Designing a minibinder for Amuc_1458

The target is the UPF0235 protein Amuc_1458 from Verrucomicrobiales.

Target sequence: MKLALKVIPNAKKSEAVGWEEDPRAGRALKLRIAAPPVEGKANKAVVLFLSAWLDIPRSSISFLRGESSRLKVVELPDGCEGKLARLLSAEDVSGA

Starting binder: SEEESDAEMDLMEKILVYLFKKGRGLSPEQVISTAGRYVSKFLGISVEEAERMVREVIGNKYKGPLTLMDLFEVLMALSSELEEYLREEQ

Predicted structure:
Amino acid sequence: MKLALKVIPNAKKSEAVGWEEDPRAGRALKLRIAAPPVEGKANKAVVLFLSAWLDIPRSSISFLRGESSRLKVVELPDGCEGKLARLLSAEDVSGA
Amino acid sequence: SEEESDAEMDLMEKILVYLFKKGRGLSPEQVISTAGRYVSKFLGISVEEAERMVREVIGNKYKGPLTLMDLFEVLMALSSELEEYLREEQ
């Protein structure tokens, strides 16, 4: 599956915030990432965060677009849609 | 200058991949032991010294098994510590 991300670097803590409307991607998952706004560091931190958060192998995550942009598109294994829905529902309950 | 490599983040990636394969519910001691061996090899220091660095990053925050997200946070902090260590060795 393809997942559009809106990445906010320099966060104090890495977290998935929620869905945000985007004119180009339709909707994007807003991520706060505890990494400096340096392309290599931010991108690796995004991949490591998604791997840990979605409980999927790092090797199953690849960038499709926007490696140098705050709006990024990644490829994930099929079936991550259910994981995202479950985790974002739990995040809403926990993060209120 | 360009980042010649993001070697600390590449190391964190290797540690995460290895620990991912070992499964869930890793104890703080398992994390210290595994990350310590990787850090020891990466820096060329003793395993004991490397383990002290990892233990310092973990602190007393975790009494029981670390979740994958706990591990991610530890590894991000360790990456920053290694960056500082290497800068001071310059």

All structures and binding effects here are model predictions, and experiments might show something different.

1. Q: What happens if we change the binder's phenylalanine 20 to alanine? A: Predicted binding is weaker. Phe20, on the first helix, rests against the target's Asp55, Ile56 and Pro57, and with alanine no reliable binding pose emerges. A methyl group probably cannot cover this loop as the ring does.

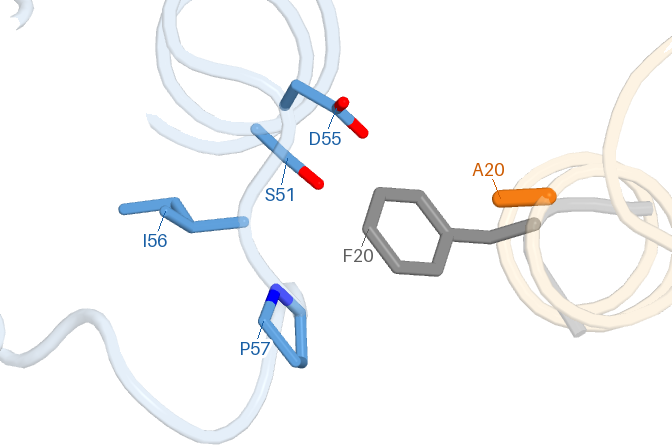
Phenylalanine 20 (gray) to alanine (orange), overlaid on the earlier pose, with target Asp55, Ile56 and Pro57 (blue). The close-ups each come from a single predicted structure, whose polar contacts are dashed; the description keeps to bonds found in a majority of the models.

2. Q: Back on the starting binder, what about leucine 16 to aspartate? A: It ranks worse. Leu16 lies against the target's Leu48, whereas the variant's placement is uncertain. Burying a short, charged side chain beside a leucine is likely to be costly.

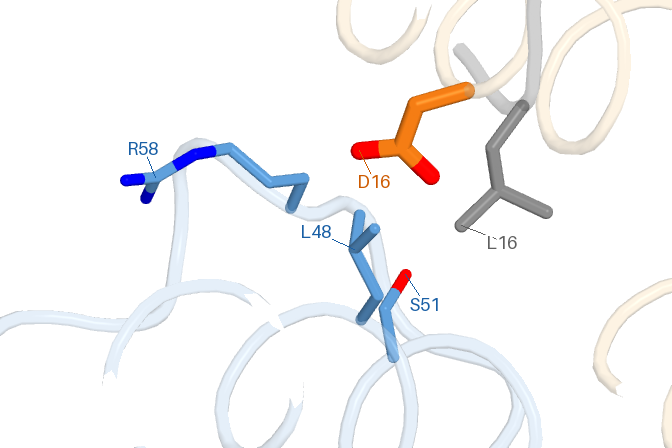
Leucine 16 to aspartate, overlaid on the earlier pose, near target Leu48.

3. Q: How does the binder fare with glutamate 13 to tyrosine? A: Computed binding goes down. Glu13 touches the target's Leu48 and forms a salt bridge with its Arg58. No dependable complex is predicted with tyrosine, whose bulky ring may fit poorly here.

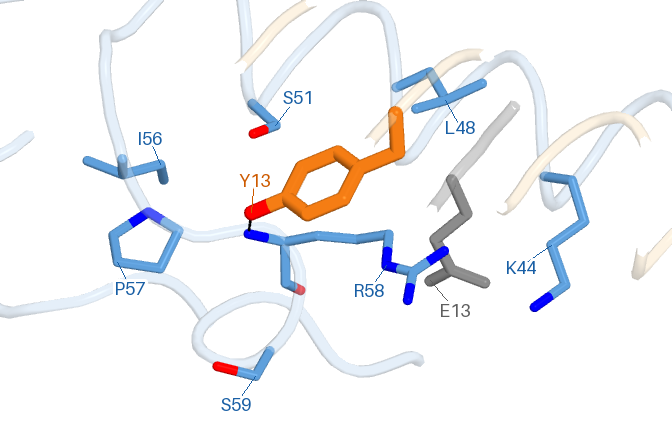
Glutamate 13 to tyrosine, with target Lys44, Leu48 and Arg58.

4. Q: And the binder's glutamate 13 to isoleucine? A: This too ranks worse than the start. Whether the contacts with target Leu48 and Arg58 survive is unclear, as the pose is unresolved. Branched bulk, lost charge or both could be responsible.

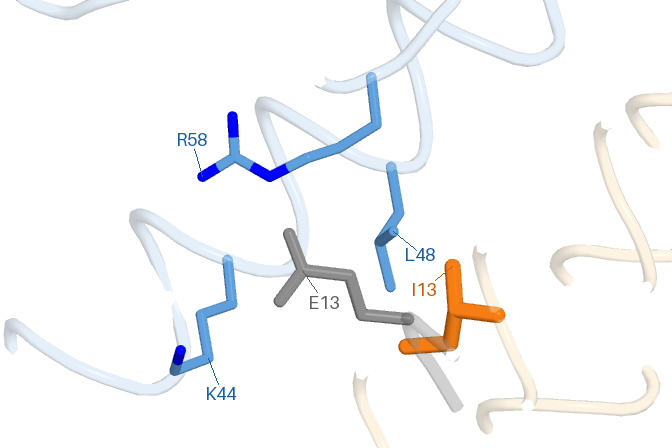
Glutamate 13 to isoleucine, overlaid on the earlier pose, near target Leu48 and Arg58.

5. Q: In a binder loop, what does arginine 24 to valine do? A: It weakens predicted binding. Arg24 pairs with the target's Asp55, and the variant has no clear docking position. Valine has neither the charge nor the reach for that salt bridge, which may explain the loss.

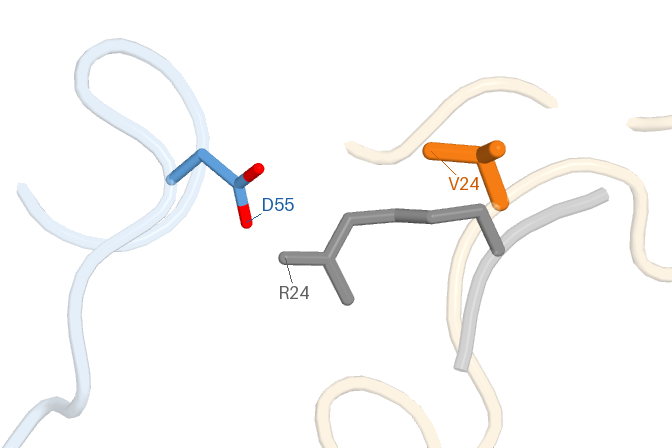
Arginine 24 to valine, with target Asp55.

6. Q: Suppose we change the binder's leucine 16 to asparagine? A: The design ranks worse. Its pose is doubtful, as with aspartate, so charge alone seems not to be the problem. Both short polar residues probably lack the hydrophobic surface to cover target Leu48.

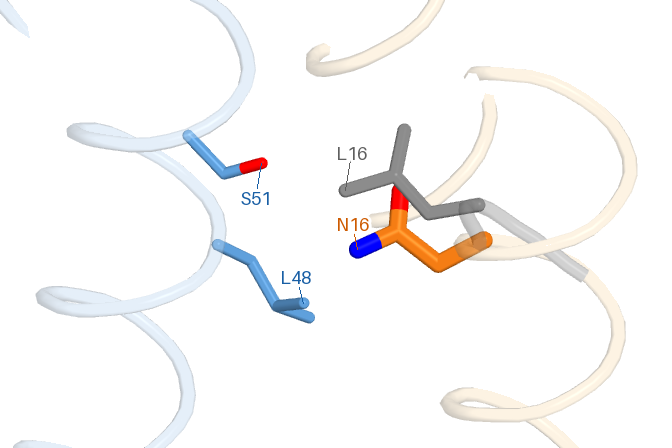
Leucine 16 to asparagine, overlaid on the earlier pose, near target Leu48 and Ser51.

7. Q: What follows from changing the binder's aspartate 10 to proline? A: Computed binding goes down, and the start remains the best design so far. Asp10 forms a salt bridge with target Lys44, while the variant cannot be placed reliably. Proline lacks a backbone amide hydrogen and may distort the first helix.

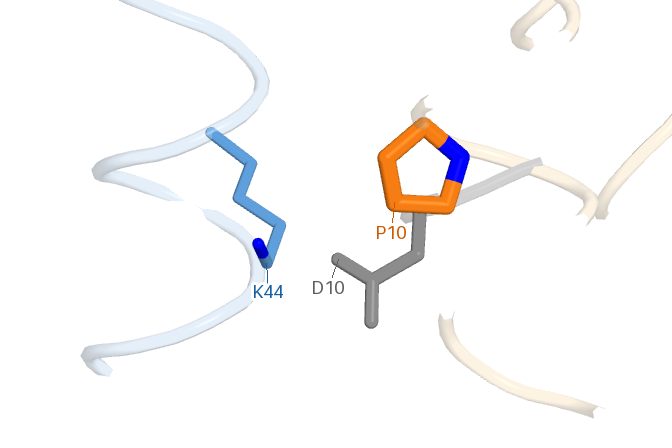
Aspartate 10 to proline, overlaid on the earlier pose, near target Lys44.

8. Q: What about the binder's valine 17 to aspartate? A: Predicted binding is far stronger, making this the best design so far. Val17 only grazes the target's Arg58, but Asp17 forms a salt bridge with it. Giving that positive side chain another negative partner, alongside the binder's Glu13, plausibly accounts for the gain.

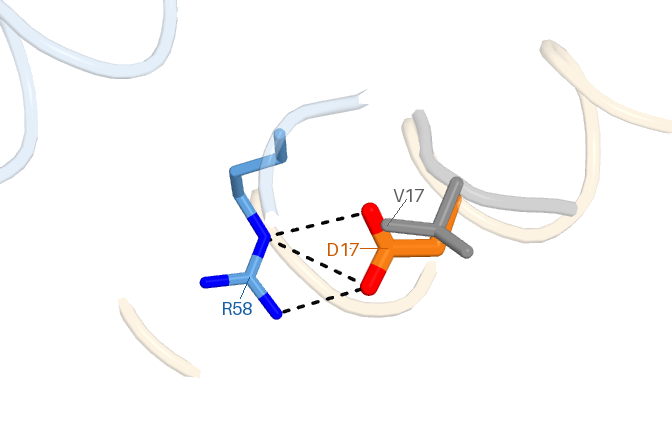
Valine 17 to aspartate, with target Arg58.

9. Q: From this new binder, where does aspartate 17 to proline lead? A: Computed binding drops sharply. Proline cannot keep the salt bridge to target Arg58, and no trustworthy pose remains. It may also bend the helix, so this step cannot separate the two effects.

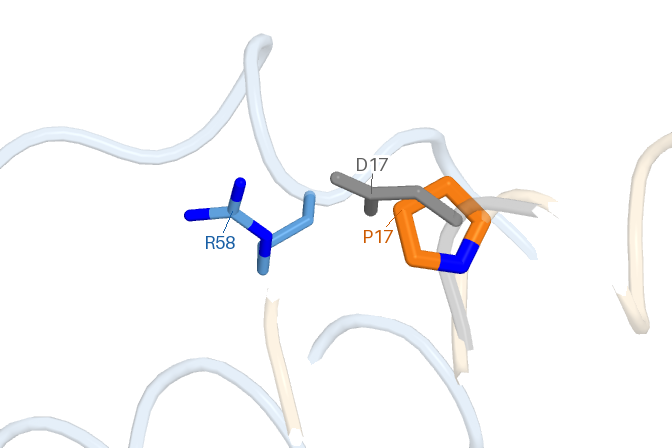
Aspartate 17 to proline, overlaid on the earlier pose, near target Arg58.

10. Q: Keeping Asp17, what if we change leucine 68 to lysine on the binder's fourth helix? A: The result ranks far worse. Leu68 sits against the target's Ala52 and Asp55, and lysine leaves the arrangement uncertain. Although lysine might seem a partner for that aspartate, compact hydrophobic packing apparently matters more.

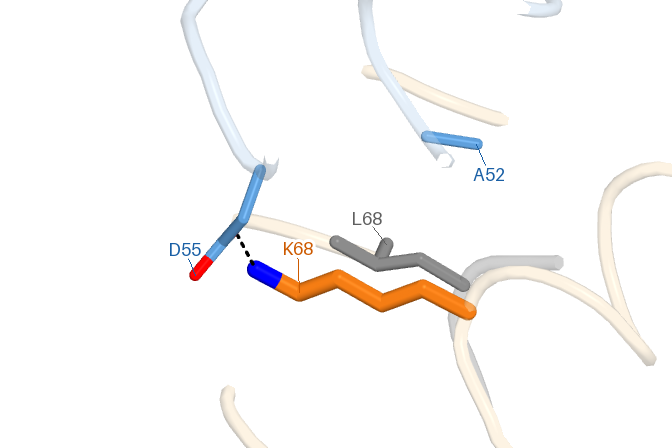
Leucine 68 to lysine, with target Ala52 and Asp55.

11. Q: How does the binder's leucine 68 to histidine compare? A: Predicted binding is much weaker than for the best design so far. Again no convincing complex emerges. A flat, polar ring is probably a poor substitute for leucine against the methyl group of target Ala52.

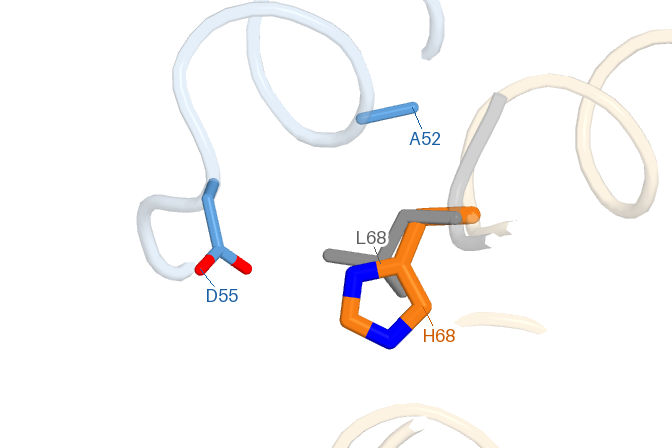
Leucine 68 to histidine, with target Ala52 and Asp55.

12. Q: Next door on the binder, what does methionine 69 to arginine do? A: It ranks far worse. Met69 nestles against the target's Phe49, Ala52 and Trp53, while arginine's contacts cannot be assigned with confidence. This hydrophobic patch likely resists a charged group.

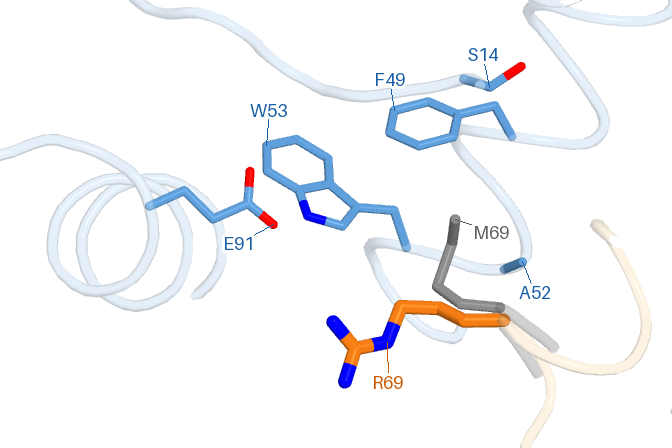
Methionine 69 to arginine, with target Phe49, Ala52 and Trp53.

13. Q: And the binder's methionine 69 to valine? A: Computed binding goes down steeply. The pose is unresolved even though valine is hydrophobic. It may be too short to reach target Phe49 and Trp53, and its branching near the backbone is less suited to a helix.

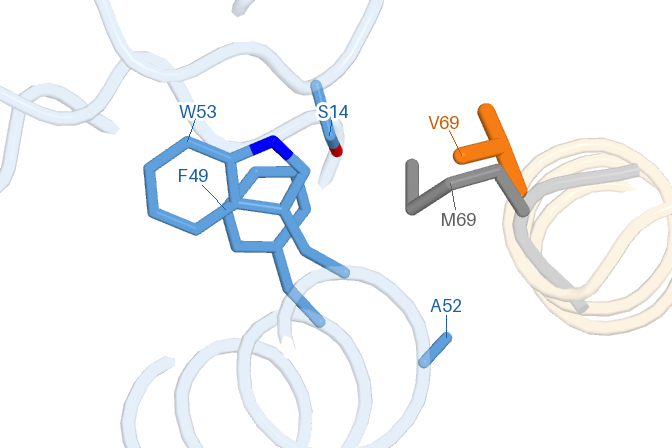
Methionine 69 to valine, overlaid on the earlier pose, near target Phe49 and Trp53.

14. Q: Near the binder's C terminus, what comes of glutamate 89 to asparagine? A: The design ranks better, and Asn89 is carried forward with Asp17. Neither the old nor the new residue touches the target consistently, so the contacts do not explain the gain.

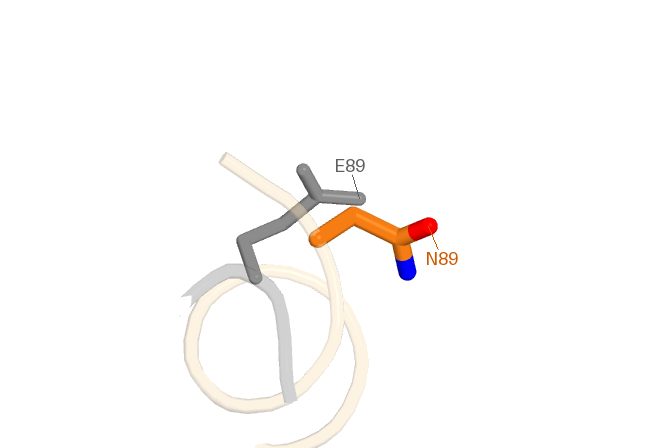
Glutamate 89 to asparagine, with no target residue close enough to draw.

15. Q: What if we now change the binder's methionine 69 to aspartate? A: Predicted binding is far weaker, so methionine stays. Its packing against target Phe49, Ala52 and Trp53 gives way to an uncertain pose. Taken together, the replacements here suggest that the patch needs both reach and nonpolar character, and aspartate offers neither.

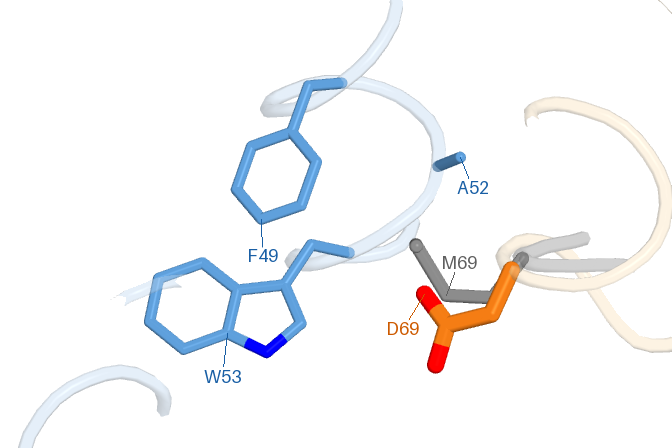
Methionine 69 to aspartate, overlaid on the earlier pose, near target Phe49 and Trp53.

16. Q: How does the binder respond to leucine 16 to tyrosine? A: Computed binding goes up, and Tyr16 joins the best design so far. It keeps leucine's contact with target Leu48 and extends to Ser51 and Ala52, hydrogen bonding to the serine and to the alanine's backbone. Unlike aspartate and asparagine, tyrosine seems to add polar bonds without sacrificing hydrophobic cover.

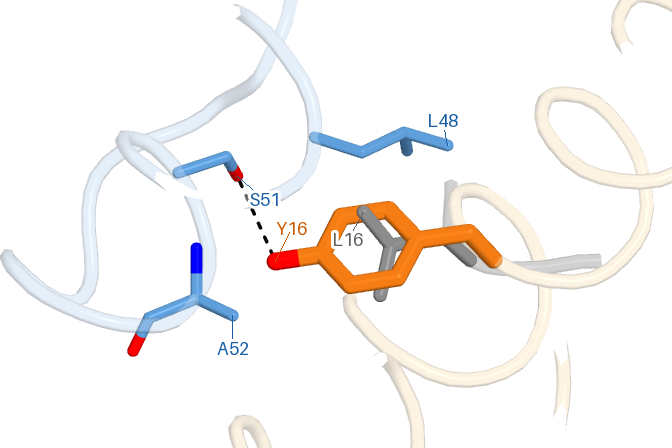
Leucine 16 to tyrosine, with target Leu48, Ser51 and Ala52.

17. Q: What is the effect of changing the binder's aspartate 10 to asparagine? A: It ranks about the same, and Asp10 stays. The salt bridge with target Lys44 becomes a hydrogen bond, which appears sufficient in this design. That hints that proline's earlier cost comes from the backbone, although the two steps begin from different designs.

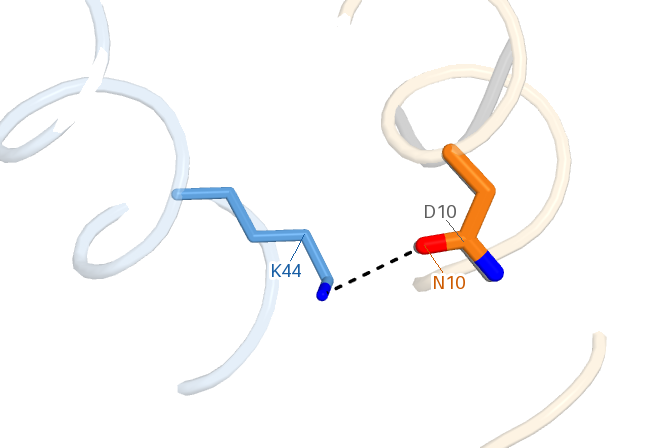
Aspartate 10 to asparagine, with target Lys44.

18. Q: What about the binder's glutamate 13 to alanine? A: Predicted binding is essentially unchanged, and Glu13 is kept. Alanine still touches target Arg58 but loses that salt bridge and the contacts with target Lys44 and Leu48. Meanwhile the binder's Asp6 gains packing against target Gly40 and Lys44. This, or the binder's Asp17, may compensate. Tyrosine and isoleucine appear only in designs without Asp17, so their cost cannot be pinned on bulk alone.

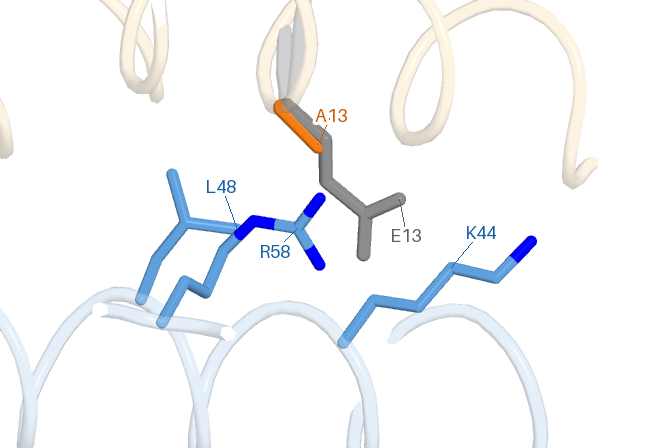
Glutamate 13 to alanine, with target Lys44, Leu48 and Arg58.

The best design overall combines valine 17 to aspartate, glutamate 89 to asparagine and leucine 16 to tyrosine. It ranks far better than the start, and its interface is predicted with confidence.

Final binder: SEEESDAEMDLMEKIYDYLFKKGRGLSPEQVISTAGRYVSKFLGISVEEAERMVREVIGNKYKGPLTLMDLFEVLMALSSELEEYLRENQ

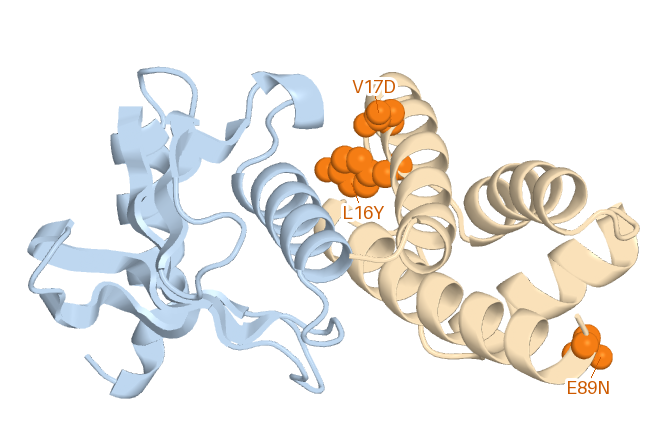
The final complex, with the target pale blue, the binder pale orange and side chains that differ from the start as orange spheres.

So what does this target want? The predictions favor hydrophobic packing supported by complementary charges. On the binder's first helix, they favor tyrosine at 16 against target Leu48, Ser51 and Ala52, an acidic residue at 17 for target Arg58, and a large ring at 20 over the target's Asp55 to Pro57 loop. On the fourth helix, they favor leucine at 68 beside target Ala52 and a long nonpolar side chain at 69 against target Phe49 and Trp53. In the binder's loop, arginine at 24 suits target Asp55.

The binder's Met9 and Phe72 add packing, and its Asp6 and Glu83 pair with target Lys44 and Lys41 respectively, but no step tests them. In the improved binder, the charge at either 10 or 13 appears dispensable, and Asn89 is preferred for reasons the contacts leave open. The predictions disfavor proline at binder positions 10 and 17, short polar residues at 16, polar or charged ones at 68, charged ones at 69, shortening 20, 24 or 69, and, at least in the starting design, tyrosine or isoleucine at 13.